Design review of a nanobody against a bacterial YdhG-like domain-containing protein

Target sequence: MSKLSEAEQVAAYIAALDHPLKPQVETLRTIIKSAGPLSERIKWNAPSYYYKEDFVTFNLHDKKAIRLIFHHPSIVAVKSDILEGDWKDRRIVYIKNAEEASSKKAELERIIKDWLQIVGG

Starting nanobody: QVQLVESGGGLVQAGGSLRLSCAASGFTFDDYVMAWFRRAPGKEREFVAAIIIISGTTFYTDSVKGRFTISRDHAKNTVSLQMNSLRPEDTAVYYCAANWTGIGPPEERYYDYWGQGTRVTVSA

Structure prediction before any mutation:
Amino acid sequence: MSKLSEAEQVAAYIAALDHPLKPQVETLRTIIKSAGPLSERIKWNAPSYYYKEDFVTFNLHDKKAIRLIFHHPSIVAVKSDILEGDWKDRRIVYIKNAEEASSKKAELERIIKDWLQIVGG
Amino acid sequence: QVQLVESGGGLVQAGGSLRLSCAASGFTFDDYVMAWFRRAPGKEREFVAAIIIISGTTFYTDSVKGRFTISRDHAKNTVSLQMNSLRPEDTAVYYCAANWTGIGPPEERYYDYWGQGTRVTVSA
Repeated sequence: MSKLSEAEQVAAYIAALDHPLKPQVETLRTIIKSAGPLSERIKWNAPSYYYKEDFVTFNLHDKKAIRLIFHHPSIVAVKSDILEGDWKDRRIVYIKNAEEASSKKAELERIIKDWLQIVGG
Repeated sequence: QVQLVESGGGLVQAGGSLRLSCAASGFTFDDYVMAWFRRAPGKEREFVAAIIIISGTTFYTDSVKGRFTISRDHAKNTVSLQMNSLRPEDTAVYYCAANWTGIGPPEERYYDYWGQGTRVTVSA
């Protein structure tokens, strides 16, 4: 029996996920994976995304909203109305329902692309 | 105002037990990851145990697995650390901490609020 790849572990995690916003988790996974060359893995018992260094990780213990935690310190250089919080080294995007997952899609893609340019340059 | 108040520290002989308690106030308890860290004399503060309050999912550093149990009490807004089979190397000041973003349970940088600490001394 083959060991699961990192991507297969994320797929298995999401398949087994008991969360009211599970369809939105699936949508956000697609958005994140399509926005740039991020790799995915399970870290701290949640889907986590990296390019050389860790960048964004799901918080799925909040049942009222998905929290996307952008925790690479350079996130503070990315400007966006949907990046919330005032920490020195991290920001949150909240997704509370299907409408927000749709309406924030383009801005999430831009955040990821802007971050990739910052760390690539 | 967020406050975390540790209690239950003291002097104990090796092989003994202690129960630490952390009373939390000033925030919505269920939304947080709560943890214990410790600082031994002459060492850096290190992760001991964490719990995701809403789900009860726990994390432990390897040296305490099987000996320490972290738990939560929703009614009292408290987190406890039951420490059994204590060893002299468990001697430290133990700190309670709270993490809003909920990622990185063993990573000190993600903890927003900290207690003042409670001293545990384990004699040989």

The site on this YdhG-like protein combines strand residues, including T57, N59, R67, I69 and I92, with loops bearing W44, H61, H71, W87, D89 and R90. The starting nanobody covers most of it with its third binding loop, CDR3, while CDR2 rests against target H61. Numbering runs sequentially along each chain and follows no antibody scheme. Every structure and binding verdict here is a computed prediction, not a measurement.

The first candidate is F59H, at a CDR2 phenylalanine that has no steady contact with the target. The predicted result is a large loss of binding relative to the starting design. The variant has no reliably modelled complex, so contacts cannot explain the loss. The phenylalanine may help support the nanobody's own loops.

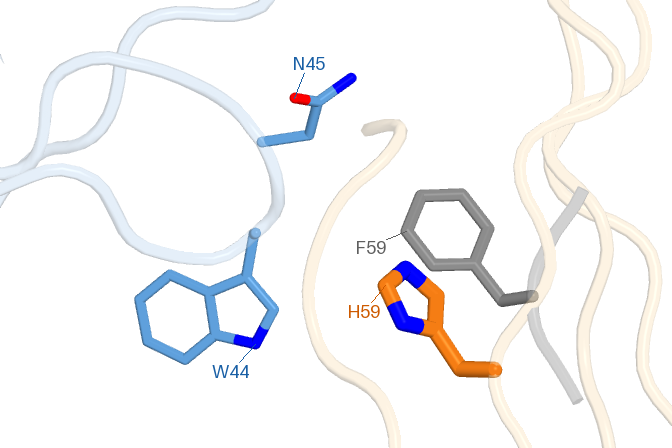
F59H near target W44 and N45, with the old side chain gray, the new one orange and target residues blue. The close-ups each come from a single predicted structure, whose polar contacts are dashed; the text counts only contacts that most of the models share.

The next candidate pairs Y110K with D112Y in CDR3. Y110 lies against target W44, H71 and R90 and hydrogen-bonds to H71, while D112 hydrogen-bonds to target W87 and forms a salt bridge with R90. On this prediction, the pair would make binding far weaker. No dependable binding arrangement emerges, and the loss cannot be assigned to either swap alone.

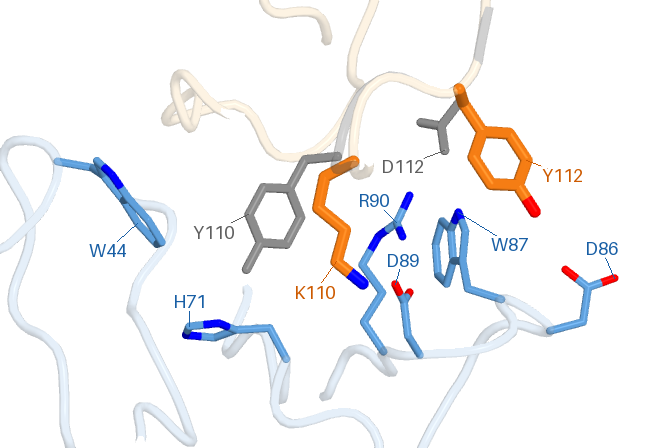
Y110K and D112Y laid onto the earlier design's pose, with target W44, H71, W87, D89 and R90.

P105M replaces a CDR3 proline that rests on target W44. With this swap, predicted binding comes out much weaker than for the starting design. The nanobody's placement becomes uncertain, possibly because the loop needs the rigidity of proline, which a long, flexible methionine cannot supply.

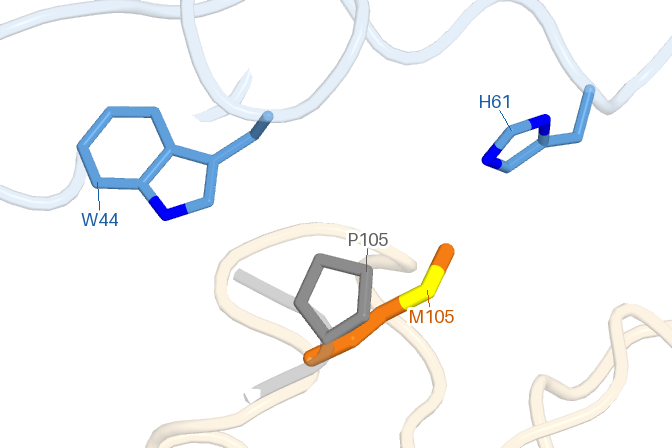
P105M with target W44 and H61.

I52V and W100P come together. In CDR2, I52 touches target H61. In CDR3, W100 lies against target R67 and W87, with a backbone hydrogen bond to R67 and another hydrogen bond to target Y94. The pair helps predicted binding, and both swaps are carried forward as the best design so far.

V52 still touches H61, while P100 keeps only W87. Binder D31 gains a salt bridge and a backbone hydrogen bond to target R67, and binder I54 reaches target D62. Meanwhile, binder P105 leaves target W44, and binder R109 loses its bond to the target H71 backbone and its salt bridge with D89. Removing the bulky tryptophan may open R67 to CDR1, but neither swap is tested alone.

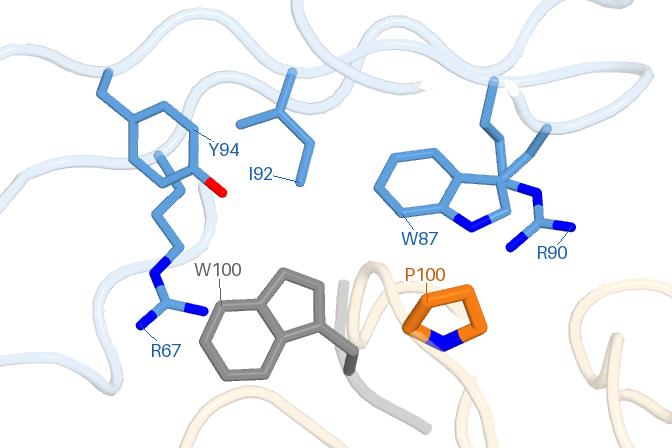
W100P among target R67, W87, R90, I92 and Y94.

S55D changes a CDR2 serine that hydrogen-bonds to target H61. The variant is predicted to associate more readily than the best design so far, and the swap is kept. Aspartate retains the hydrogen bond and also presses against H61. Its carboxylate may be a better partner for the histidine ring than a neutral hydroxyl is.

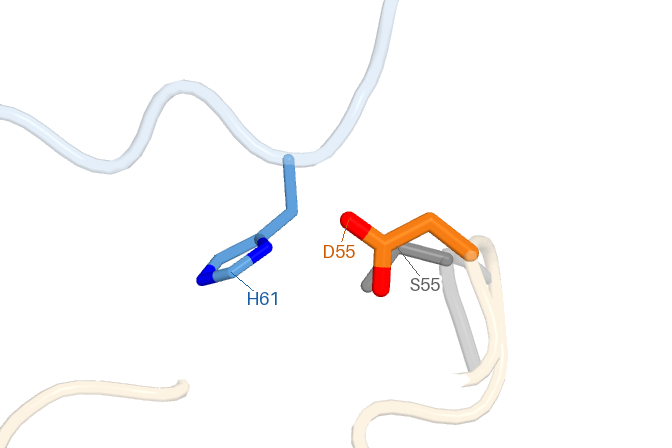
S55D beside target H61.

D55E lengthens that aspartate, with its bond to target H61, by one carbon. The computed result is a large loss of binding against the best design so far. Glutamate still touches and bonds to H61, and binder R109 regains its links to target H71 and D89, but binder T57 loses contact with H61. The extra length may displace the neighbouring part of CDR2, though the contacts hardly explain so large a drop.

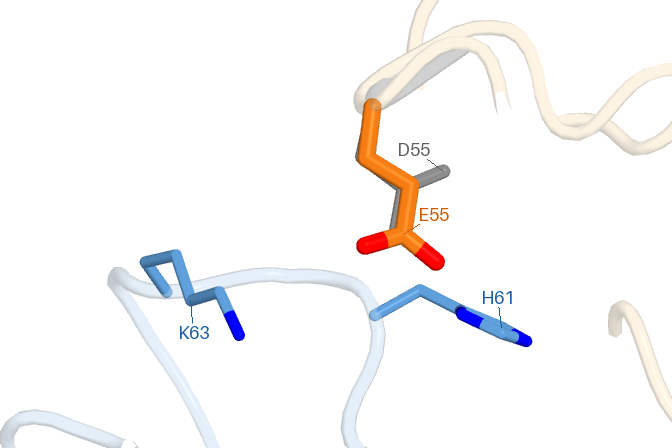
D55E with target H61 and K63.

T101I alters a CDR3 threonine that sits among target I69, W87, R90 and I92 and makes a backbone hydrogen bond to N59. As modelled, it would make binding much weaker than in the best design so far. Isoleucine keeps the backbone bond and touches I69 and R90, but loses W87 and I92. Although the surroundings are largely nonpolar, the space seems too tight for the larger side chain to settle in.

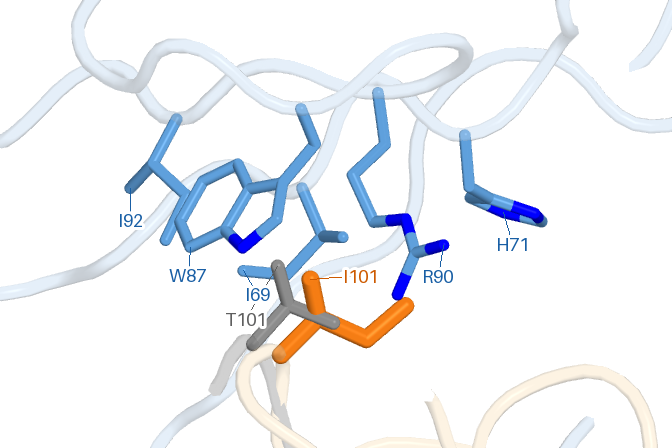
T101I among target I69, H71, W87, R90 and I92.

Y113I replaces a tyrosine at the end of CDR3 that only grazes target W87. Predicted binding comes out about equal to the best design so far, and the swap is not kept. Isoleucine makes no lasting target contact, suggesting that the tyrosine's touch adds little.

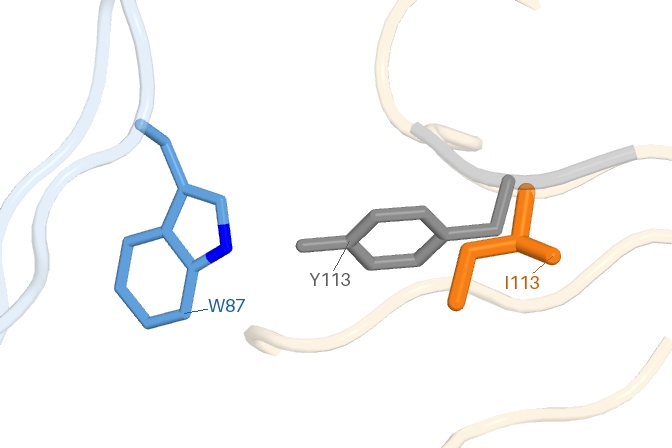
Y113I near target W87.

D55T puts a neutral, branched residue in place of the aspartate that touches and hydrogen-bonds to target H61. It hurts predicted binding, so D55 stays. Threonine touches H61 without the bond, and binder I54 and T57 lose target D62 and H61, respectively. CDR3 both gains and loses contacts. The likely cost is a looser hold by CDR2 around the histidine.

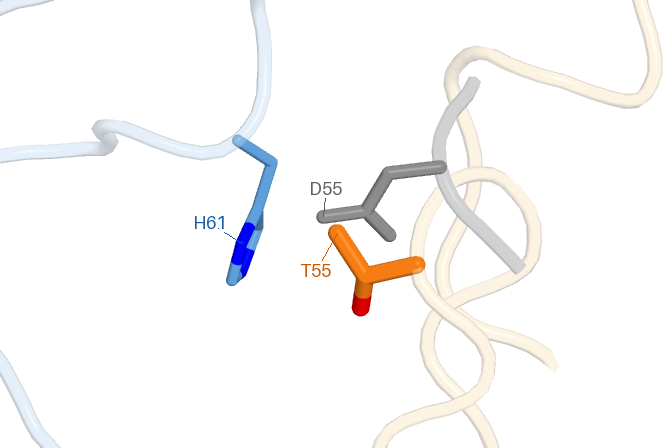
D55T beside target H61.

D31S removes the charge from a CDR1 residue that holds target R67 through a salt bridge and a backbone hydrogen bond. The variant is expected to associate about as readily as the best design so far, which stays unchanged. Serine keeps only the backbone bond. The salt bridge thus appears dispensable, perhaps because water competes for both charges.

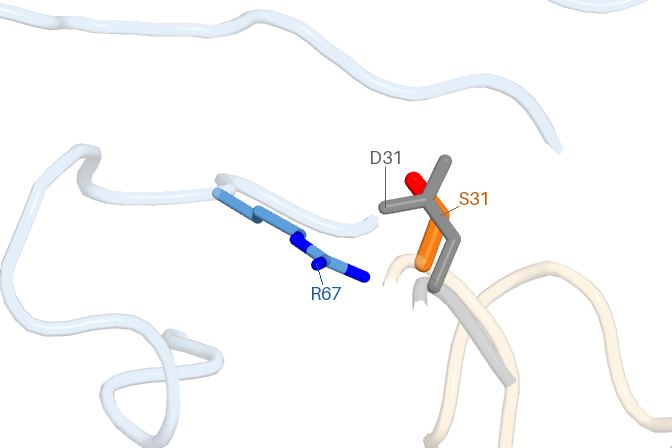
D31S beside target R67.

P100D replaces the CDR3 proline lying against target W87. The prediction is a large loss of binding relative to the best design so far. Aspartate still touches W87 and adds a hydrogen bond to it, and binder F59 and P105 pick up target W44. However, binder I103 loses W44, binder I54 loses target D62, and binder D31 loses its salt bridge. A charged, more flexible residue here may shift how all three loops sit.

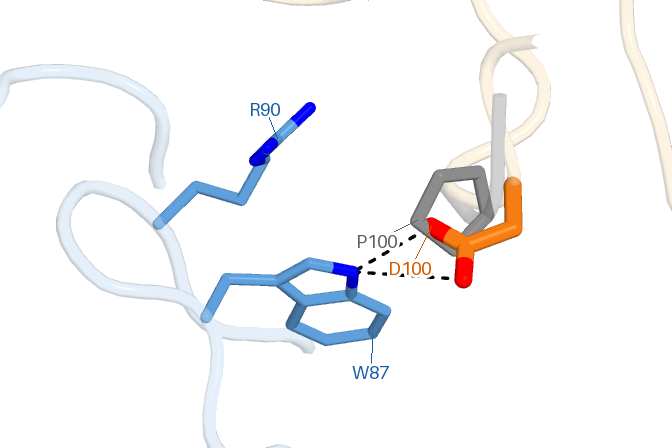
P100D with target W87 and R90.

I103L moves the branch point of a CDR3 side chain nestled among target W44, T57, I69 and H71. On this prediction, binding would be essentially no different, and isoleucine stays. Leucine touches the same residues, so the pocket seems to accept either shape at this size.

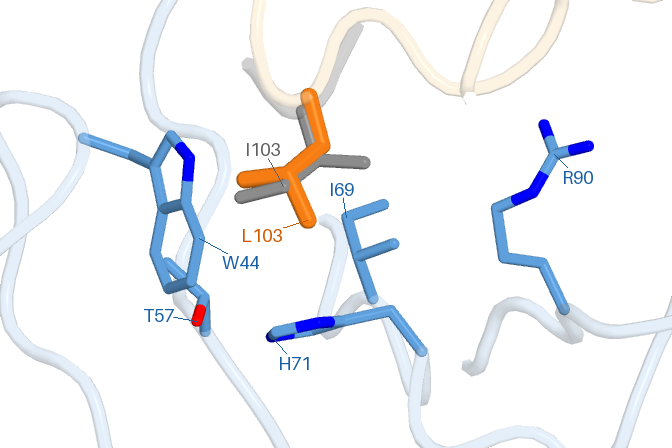
I103L among target W44, T57, I69 and H71.

I103V trims one carbon from the same isoleucine in that pocket. Predicted binding comes out stronger than for the best design so far, and valine is carried forward. It keeps the pocket contacts, while binder P105 and P106 settle on target W44 and binder R109 bonds to the target H71 backbone. Binder E107 gives up a hydrogen bond to W44, and binder D112 no longer sits close to the like charge of target D89. A smaller side chain plausibly lets the whole loop seat better.

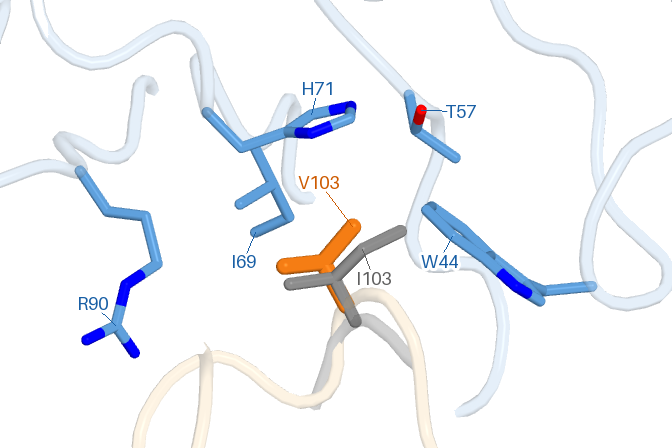
I103V among target W44, T57, I69 and H71.

D112F puts an aromatic ring where a CDR3 aspartate forms a salt bridge with target R90. It badly hurts predicted binding compared with the best design so far. Phenylalanine touches target W87, D89 and R90 but cannot pair with the arginine's charge. Binder R109 also loses its bonds to target H71 and D89, and binder P106 leaves target W44. Added packing apparently cannot replace this polar network.

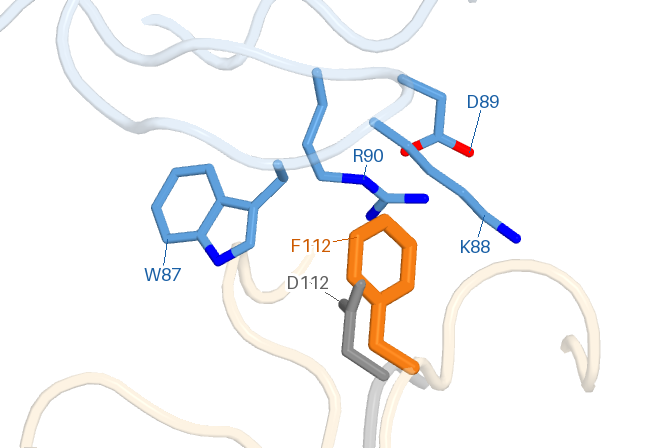
D112F with target W87, K88, D89 and R90.

Y110V shrinks the CDR3 tyrosine that spans target W44, H71 and R90, with a hydrogen bond to H71 and a backbone bond to R90. The variant is predicted to associate far less readily than the best design so far. Valine keeps only the R90 contacts, and binder R109 ends up near that arginine's like charge. Valine is probably too short to bridge to W44 and H71.

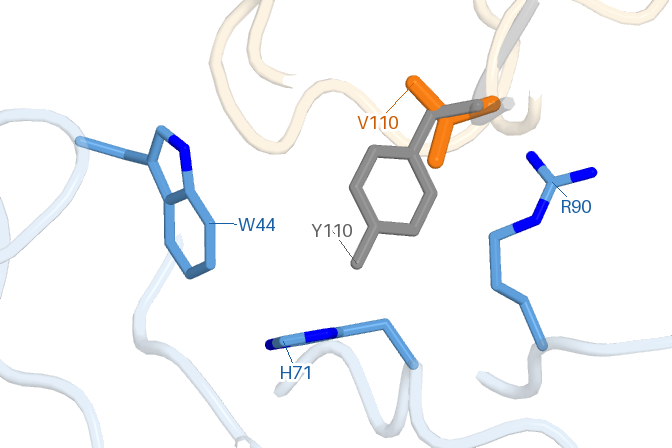
Y110V with target W44, H71 and R90.

Y110R exchanges the same bridging tyrosine for a long, positive side chain. The computed result is a large loss of binding against the best design so far. Arginine preserves both hydrogen bonds, and binder N99 gains one to target R90, but binder positions 105, 106, 107 and 110 all lose target W44. The new charge also sits close to R90. Repulsion and the missing ring are the likely causes.

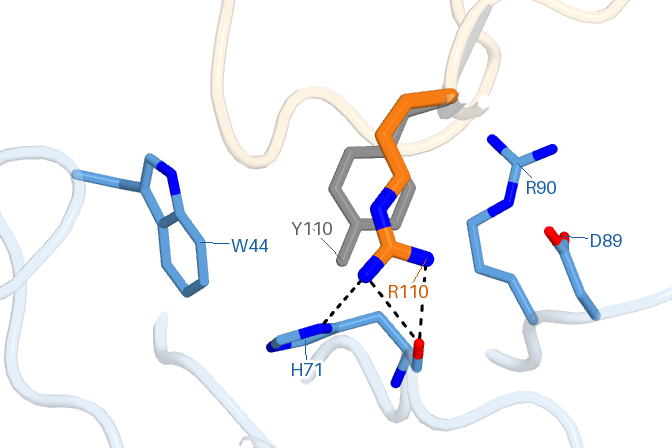
Y110R with target W44, H71, D89 and R90.

D31T changes the CDR1 aspartate, whose contact is now just the salt bridge with target R67. As modelled, it would leave binding about the same, and D31 stays. Threonine only brushes R67, which agrees with the serine result in suggesting that this charge pair matters little.

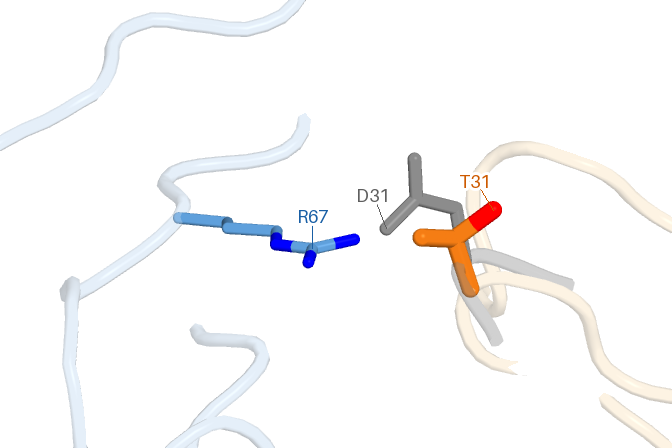
D31T beside target R67.

V52Q and Y110F are made together, at the CDR2 valine touching target H61 and the CDR3 tyrosine spanning target W44, H71 and R90. Predicted binding comes out weaker than for the best design so far. Glutamine still touches H61, and phenylalanine keeps the ring contacts and backbone bond but lacks the hydrogen bond to H71. Among other shifts, binder P105 leaves W44 and binder R109 loses its salt bridge with target D89. The missing hydroxyl may matter, but its effect cannot be separated from that of V52Q.

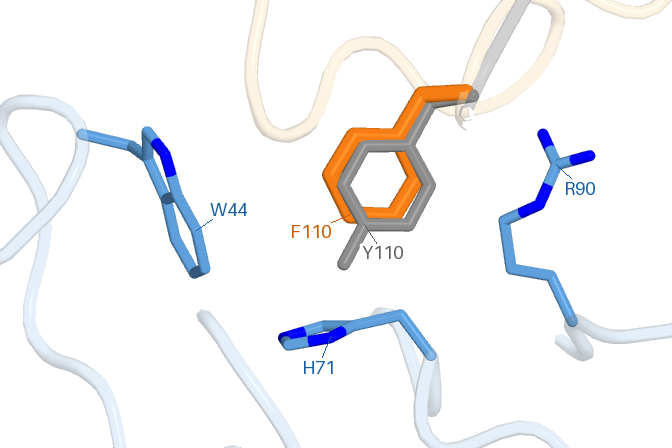
Y110F with target W44, H71 and R90.

The best design overall carries I52V, S55D, W100P and I103V. Its interface is modelled with confidence, and its predicted binding is far better than that of the starting nanobody.

Final sequence: QVQLVESGGGLVQAGGSLRLSCAASGFTFDDYVMAWFRRAPGKEREFVAAIVIIDGTTFYTDSVKGRFTISRDHAKNTVSLQMNSLRPEDTAVYYCAANPTGVGPPEERYYDYWGQGTRVTVSA

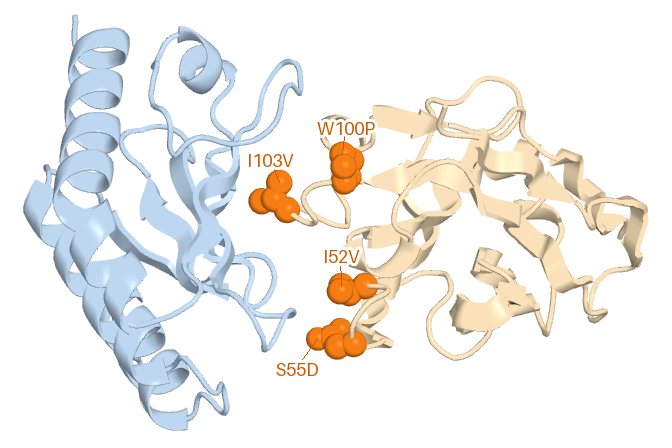
The whole final complex, with the target pale blue, the binder pale orange and side chains that differ from the start as orange spheres.

The predictions favor a binder whose CDR3 fits compact side chains into the site: proline at 100 against target W87, threonine at 101 beside target I69 and I92, and valine at 103 among target W44, T57, I69 and H71. They favor tyrosine at 110 to bridge target W44, H71 and R90, proline at 105 by W44, and aspartate at 112 opposite R90. Binder R109 pairs with target D89, although it is never varied. In CDR2, aspartate at 55 suits target H61 better than serine, threonine or glutamate, with binder V52, I54 and T57 gathered around the same ring.

Binder positions 31 and 113 tolerate the swaps tried. The changes to avoid, on these predictions, are an acid at 100, extra bulk at 101, methionine at 105, a short or positive residue at 110, an aromatic ring at 112, and histidine in place of binder F59, even though that phenylalanine makes no steady contact with the target.